User: The target is a DUF3783 domain-containing protein from Coprothermobacter, and the chain shown may be one domain of it: MVASERFLLFHGFTEEELHVLIKTCKTLFPDKDLVFAVTTETNMQWKVSELIEEVLKEHEYMKQQKGV
The binder is a nanobody, and this is its starting sequence: QVQLVESGGALVQPGGSLRLSCAASGFEGRIHISRWYRQAPGKEREWVAGMSLTIGLPSYEDSVKGRFTISRDDARNTVYLQMNSLKPEDTAVYYCNVFSKEEYWGQGTQVTVSS

Computed backbone of the complex, before any changes:
Amino acid sequence: MVASERFLLFHGFTEEELHVLIKTCKTLFPDKDLVFAVTTETNMQWKVSELIEEVLKEHEYMKQQKGV
Amino acid sequence: QVQLVESGGALVQPGGSLRLSCAASGFEGRIHISRWYRQAPGKEREWVAGMSLTIGLPSYEDSVKGRFTISRDDARNTVYLQMNSLKPEDTAVYYCNVFSKEEYWGQGTQVTVSS
């Protein structure tokens, strides 16, 4: 099945680099539902399927809000 | 039983610092969104800061940017707000707000910044 979301996971970037990367990705794909995540000590222990599931749950909630 | 307990509110002088804590217990699943709000007497509650479990980038209301820092300790299910360079206008009750499967609010902790 083709998912509607485009998931990106970043590892090892600084906060400043992430701001640039996220802005650039949104500029390149303005019509796509882009979902961003970063690795943390906690989520690096998860299976990839679990990580994607948790990120998508959070993304759906944030669609109803204007941010965190 | 889900509980959010804020602590760390105090009376401090202008320029001082405080660290607020929000200890979460009784949750099924993970805390995804963590937020701090504040409400001064006679004013509407306003958003102060927020962060997510998976994206990890914090956001702040303009008036606190550079002075306040939100963080979390996932092992302890605790959310923090480090407040530096406090001003009298920061006086308010500070509320913890989290989303897991549902949205939950804490009872609030009083911060008073006064000479």
Every structure and every outcome we discuss is a model's prediction; no assay has measured any of the binding. Residues are counted straight along each chain, not by an antibody scheme. The first trial is Thr54Ala, in CDR2. What does Thr54 touch, and does the variant gain or lose affinity compared with the starting design?

Model: Thr54 packs against the target's Glu54, Val55 and Glu58. It also hydrogen-bonds to Glu58 through both side chain and backbone, and pairs backbone to backbone with the target's Val38. The Thr54Ala variant is predicted to gain affinity, so it becomes the running best. Ala54 keeps its packing and adds the target's Trp46, while its backbone now hydrogen-bonds to Asn43 and Glu58. The binder's Ile55 takes over the pairing with Val38. A likely reason is that a small nonpolar side chain suits the surface beside Trp46 and Val55 better than a polar one.

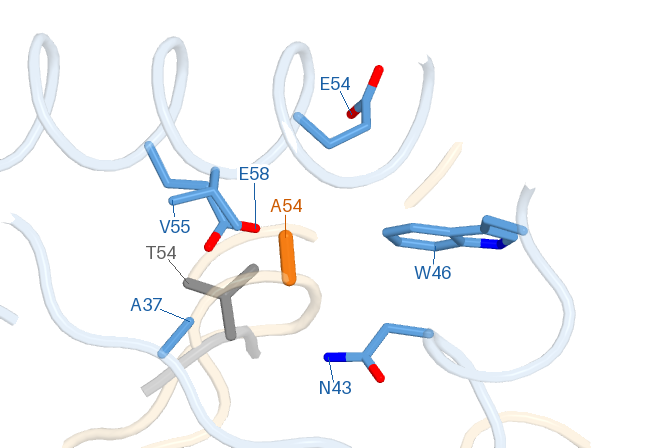
Close-up of Thr54Ala, with the old side chain gray, the new one orange and the target's residues, including Trp46, Val55 and Glu58, in blue. These views use one predicted model apiece and draw its polar contacts as dashes; only those that persist from model to model count as bonds in the text.

User: Next comes Ser52Ala, also in CDR2. Does it compromise binding relative to the running best?

Model: Ser52 has one contact, a side-chain hydrogen bond to the target's Glu58. No, the swap is a predicted improvement, and it is carried forward. Ala52 gives up that bond and simply packs on Glu58. Nearby, the binder's Ile33 now reaches the target's Met62, though His32 loses a hydrogen bond to the target's Glu54. Perhaps the serine's bond was worth little more than the cost of burying a polar group.

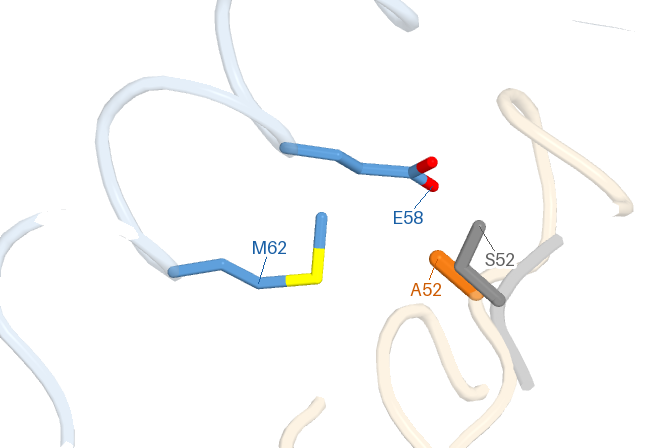
Close-up of Ser52Ala beside the target's Glu58 and Met62.

User: Now Ile33Phe, in CDR1. What is Ile33 doing, and how does the variant fare against the running best?

Model: Ile33 packs on the target's Glu58, Tyr61 and Met62. With phenylalanine there, the design is predicted to fare better, and Phe33 joins the running best. It holds all three contacts and adds the target's Val68. The larger aromatic ring probably covers more of this mostly nonpolar patch.

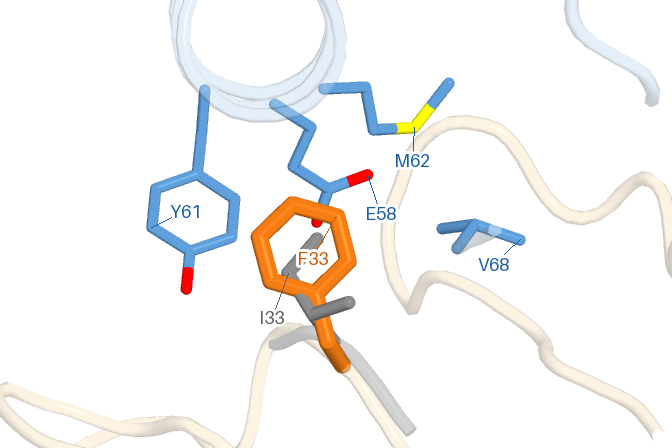
Close-up of Ile33Phe with the target's Glu58, Tyr61, Met62 and Val68.

User: So the running best carries Ala54, Ala52 and Phe33. Phe99Tyr moves to CDR3. Is it an improvement or a regression?

Model: Phe99 packs on a single target residue, Tyr61. Neither: the swap is predicted to perform on par, and Phe99 stays. Tyr99 still packs on Tyr61, but its added hydroxyl finds no partner on the target, which may be why nothing is gained.

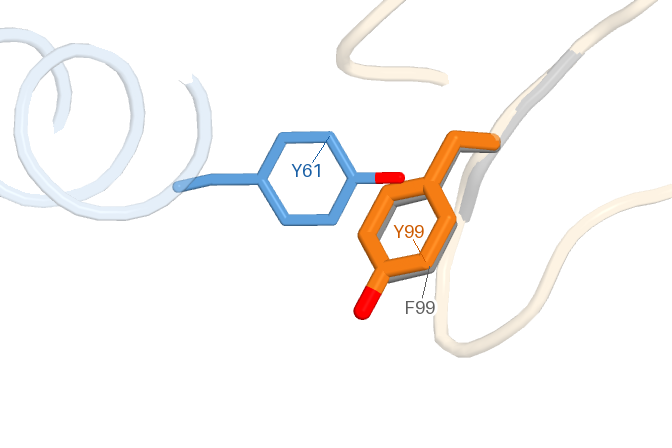
Close-up of Phe99Tyr next to the target's Tyr61.

User: Back to CDR1 with Phe33Val. Phe33 covers the target's Glu58, Tyr61, Met62 and Val68. How does valine change affinity?

Model: It probably lowers it, according to the model, so Phe33 is kept. Val33 touches only Tyr61 and Met62. The binder's Arg30 also loses its salt bridge with the target's Glu54, and His32 its hydrogen bond there. The simplest inference is size: valine is too small to cover the patch that phenylalanine fills.

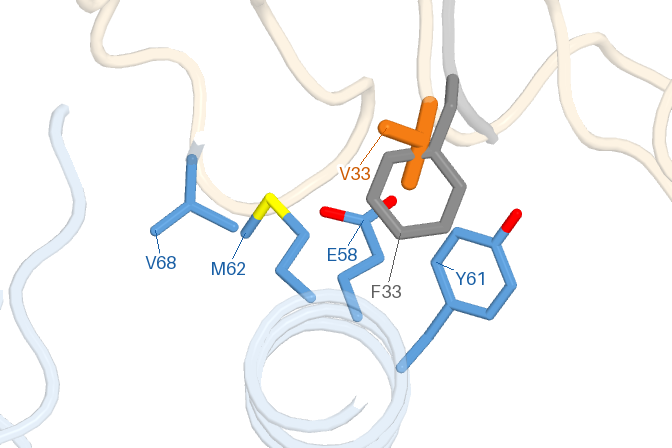
Close-up of Phe33Val with the target's Glu58, Tyr61, Met62 and Val68.

User: Gly50Ile puts a bulky side chain in CDR2, where Gly50 only grazes the target's Val68. If that were the only difference from the running best, would binding remain the same?

Model: No, it is predicted to decrease, and Gly50 stays. Ile50 does pack on Val68, yet the binder's Arg30 loses its salt bridge with the target's Glu54, and His32 loses its hydrogen bonds to Glu54 and Glu58. The added bulk may disturb its surroundings, though the contacts do not prove it.

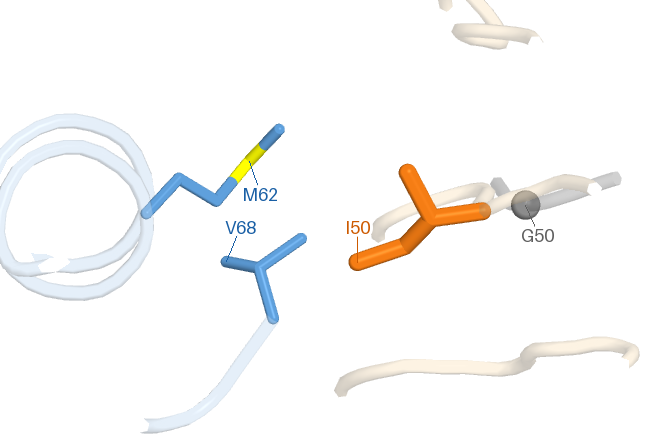
Close-up of Gly50Ile near the target's Met62 and Val68.

User: Arg30His is in CDR1. What does Arg30 contribute, and does the variant gain or lose affinity?

Model: Arg30 packs on the target's Trp46 and forms salt bridges with two of its acids, Glu50 and Glu54. The histidine variant is predicted to lose a large amount of affinity, and Arg30 is retained. His30 still packs on Trp46 and Glu54, but both salt bridges are gone. Histidine is mostly uncharged at neutral pH, so it probably answers the two glutamates poorly.

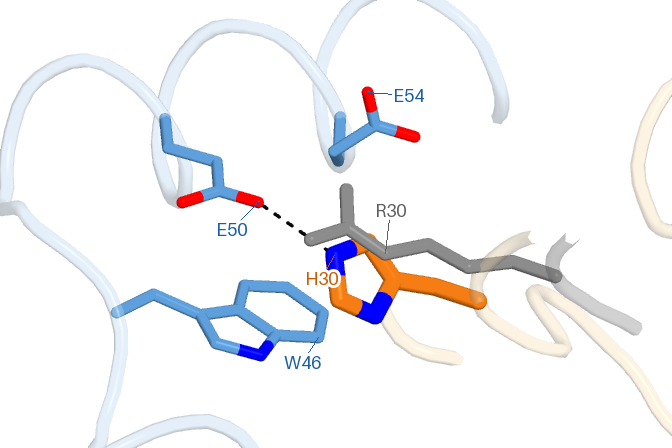
Close-up of Arg30His with the target's Trp46, Glu50 and Glu54.

User: Arg35Phe exchanges another CDR1 arginine, one that packs on the target's Val68. Does that compromise binding?

Model: Yes, severely, by the model's prediction, so Arg35 remains. Phe35 packs on the target's Tyr61, Met62 and Gln65 instead. Meanwhile the binder's Arg30 loses its contact with Trp46 and both its salt bridges. More nonpolar contact at position 35 evidently does not make up for the change; losing a positive charge near an acidic surface may be part of the cost.

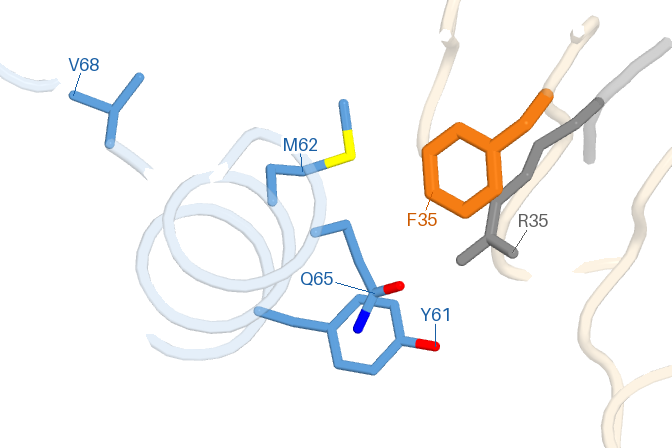
Close-up of Arg35Phe with the target's Tyr61, Met62, Gln65 and Val68.

User: Arg30Met returns to the residue that holds Trp46, Glu50 and Glu54. How does methionine fare there?

Model: Far worse, the model predicts, and the running best is unchanged. The model cannot place this variant on the target with any confidence, so there are no new contacts to interpret. Methionine is long but uncharged, and probably offers the two glutamates nothing in return for the lost charge.

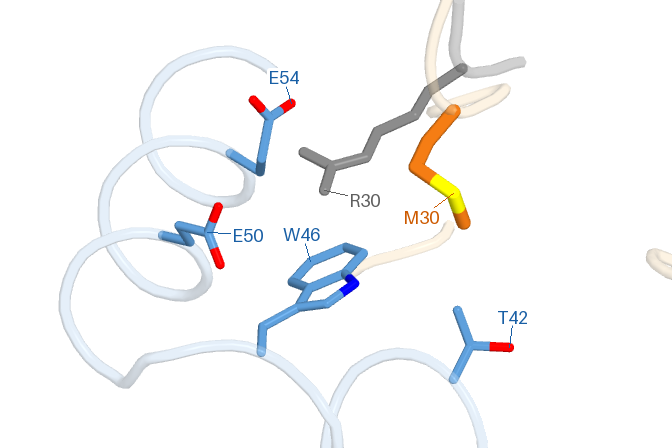
Close-up of Arg30Met with the target's Thr42, Trp46, Glu50 and Glu54.

User: Phe33Tyr keeps the ring and adds a hydroxyl, where Phe33 packs on the target's Glu58, Tyr61, Met62 and Val68. Improvement or regression?

Model: A regression, by prediction, and Phe33 stays. Tyr33 keeps Glu58 and Tyr61 but loses Met62 and Val68. The binder's His32 also drops its hydrogen bonds to the target's Glu54 and Glu58, and Arg30 its salt bridge with Glu54. A polar hydroxyl probably sits less well among nonpolar side chains.

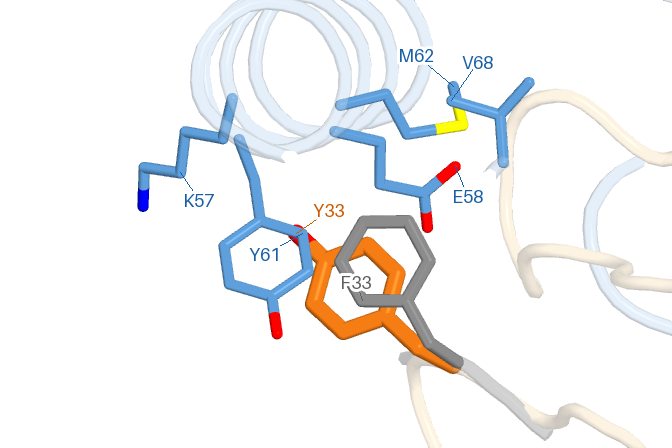
Close-up of Phe33Tyr with the target's Glu58, Tyr61, Met62 and Val68.

User: Ile55Glu puts an acid into CDR2. What does Ile55 touch, and how does the swap change affinity?

Model: Ile55 packs on the target's Val55, Glu58 and Met62, and its backbone bonds to Val38 and Glu58. The swap probably lowers affinity by a wide margin, so Ile55 is kept. Glu55 retains the backbone bonds but loses the packing, and its negative charge lies close to the target's Glu58. Repulsion between like charges, on top of the lost nonpolar contact, is the likely reason.

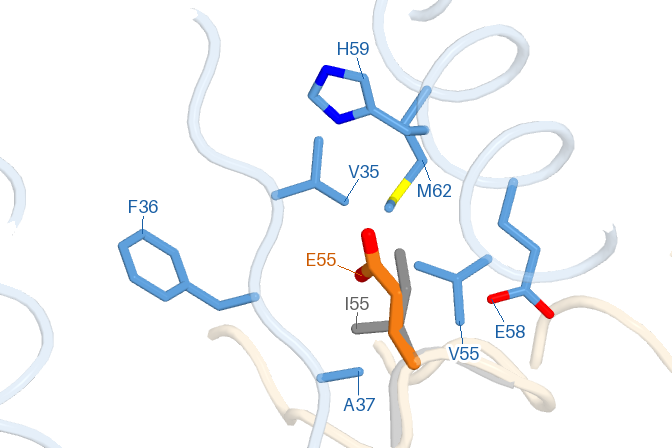
Close-up of Ile55Glu with the target's Val38, Val55, Glu58 and Met62.

User: Ser59Thr is a small change late in CDR2, where Ser59 only brushes the target's Val68. If it were the only difference, would binding remain the same?

Model: Yes, it is predicted to remain about the same, and Ser59 stays. Thr59 brushes Val68 just as lightly, while the binder's Ile55 picks up packing on the target's His59. One extra methyl group at so slight a contact probably has little to act on.

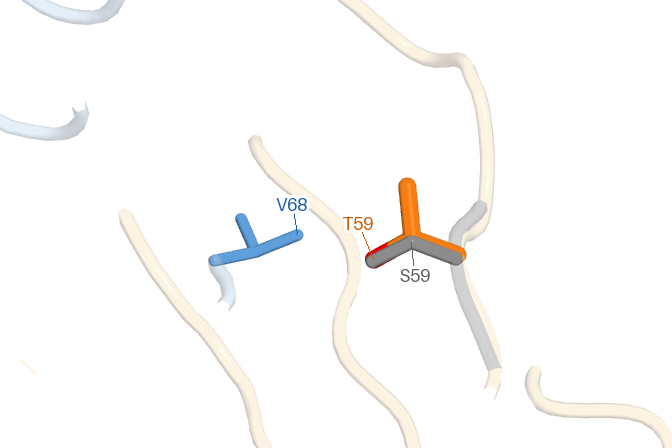
Close-up of Ser59Thr beside the target's Val68.

User: Arg30Lys tries a different side chain against Trp46, Glu50 and Glu54. Does it gain or lose affinity?

Model: Neither; affinity is predicted to be roughly conserved, and Arg30 stays in the running best. Lys30 keeps the salt bridge with the target's Glu50, but not the one with Glu54 or the packing on Trp46. What it shares with arginine is a positive charge, which is probably what matters most here.

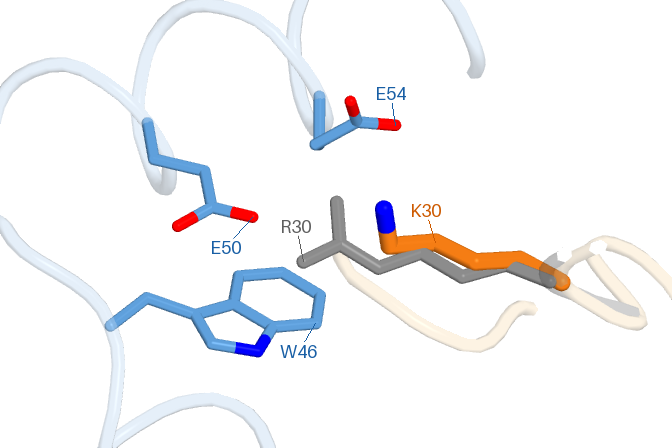
Close-up of Arg30Lys with the target's Trp46, Glu50 and Glu54.

User: Phe99Thr removes the CDR3 ring that packs on the target's Tyr61. Does that compromise binding?

Model: No, it roughly matches the running best in the prediction, and Phe99 is left in place. Thr99 scarcely meets Tyr61. The binder's Arg30 also loses its salt bridge with the target's Glu54, and His32 its hydrogen bonds to Glu54 and Glu58. The contacts do not explain why so much can go at so little predicted cost.

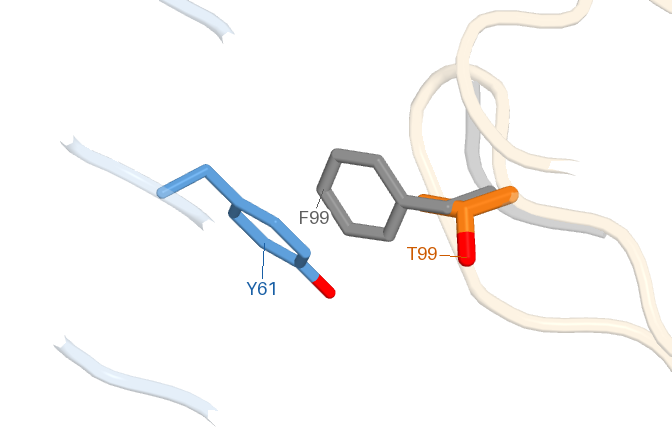
Close-up of Phe99Thr next to the target's Tyr61.

User: Arg30Asn places a short, polar, uncharged side chain opposite Trp46, Glu50 and Glu54. How does it fare?

Model: Much worse, according to the model, and Arg30 is kept. Asn30 just grazes the target's Glu54, with no salt bridge and no packing on Trp46. Being polar does not seem to be enough without the charge.

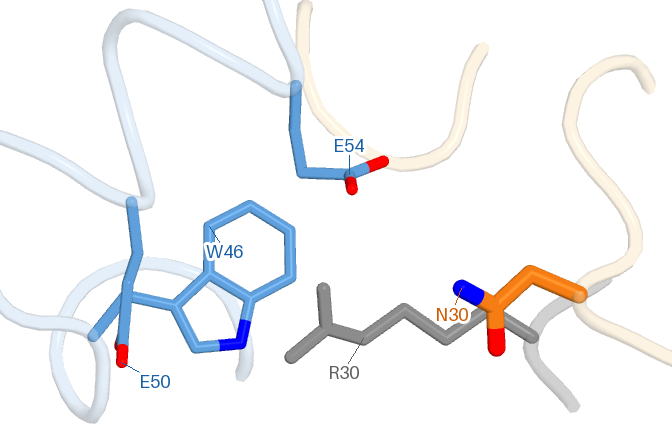
Close-up of Arg30Asn with the target's Trp46, Glu50 and Glu54.

User: Ala54Pro revisits CDR2. Ala54 packs on the target's Trp46, Glu54 and Val55, and its backbone hydrogen-bonds to Asn43 and Glu58. Improvement or regression?

Model: A marked regression, by prediction, so Ala54 stays. The model finds no trustworthy placement for the variant, which leaves no contacts to compare. Proline's rigid ring restricts the backbone, and this position relies on backbone hydrogen bonds, so that is a plausible cause.

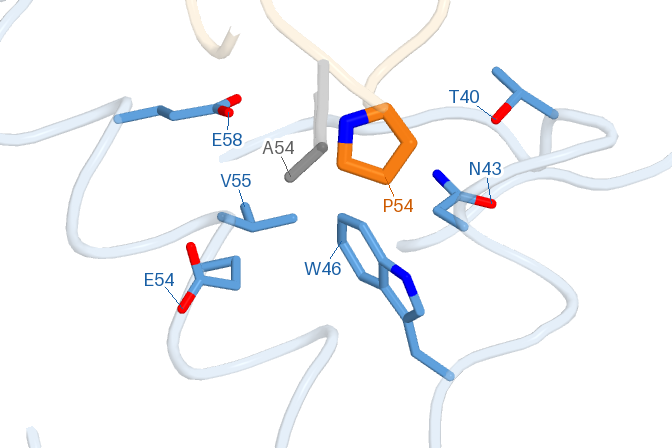
Close-up of Ala54Pro, laid onto the earlier design's pose, with the target's Asn43, Trp46, Glu54 and Glu58.

User: Ser59Val makes the residue that brushes Val68 nonpolar. How does that change affinity?

Model: It probably leaves it about unchanged, so Ser59 is retained. Val59 now packs on the target's Val68. The binder's Phe33 adds Lys66 and Gly67, and Arg35's side chain hydrogen-bonds to the backbone of Lys66, while Trp47 lets go of Gly67. The contacts do not show why these additions bring no predicted gain.

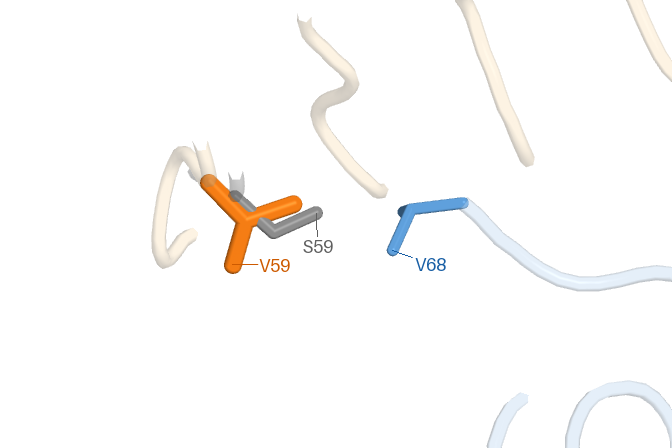
Close-up of Ser59Val beside the target's Val68.

User: Which design stands at the end?

Model: The one carrying Thr54Ala, Ser52Ala and Ile33Phe, which is predicted to bind far better than the starting design. Its sequence is: QVQLVESGGALVQPGGSLRLSCAASGFEGRIHFSRWYRQAPGKEREWVAGMALAIGLPSYEDSVKGRFTISRDDARNTVYLQMNSLKPEDTAVYYCNVFSKEEYWGQGTQVTVSS

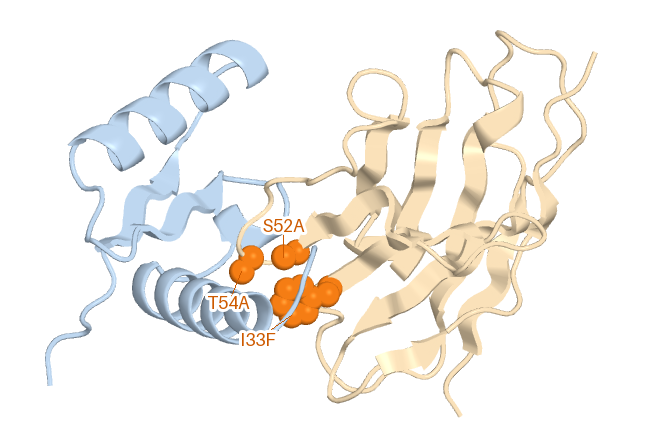
The whole final complex, with the target pale blue, the binder pale orange and the side chains that differ from the start shown as orange spheres.

User: What does this target want from a binder?

Model: The predictions favor a positive charge at position 30, facing the target's Glu50 and Glu54. Arginine and lysine serve about equally, while histidine, methionine and asparagine cost a great deal. At 33 they favor a large, nonpolar aromatic over the target's Tyr61, Met62 and Val68: phenylalanine outranks isoleucine, valine and tyrosine.

In CDR2, small alanines do best at 52 and 54, and proline at 54 is one to avoid. Position 55 wants a nonpolar side chain against the target's Val55 and Met62, not an acid near Glu58. Glycine at 50 is better than isoleucine, and arginine at 35 far better than phenylalanine, though each rests on one swap.

Positions 59 and 99 look tolerant. His32, Leu53, Leu57 and Asp74 also touch the target in the final model, but none was varied, so their importance remains open.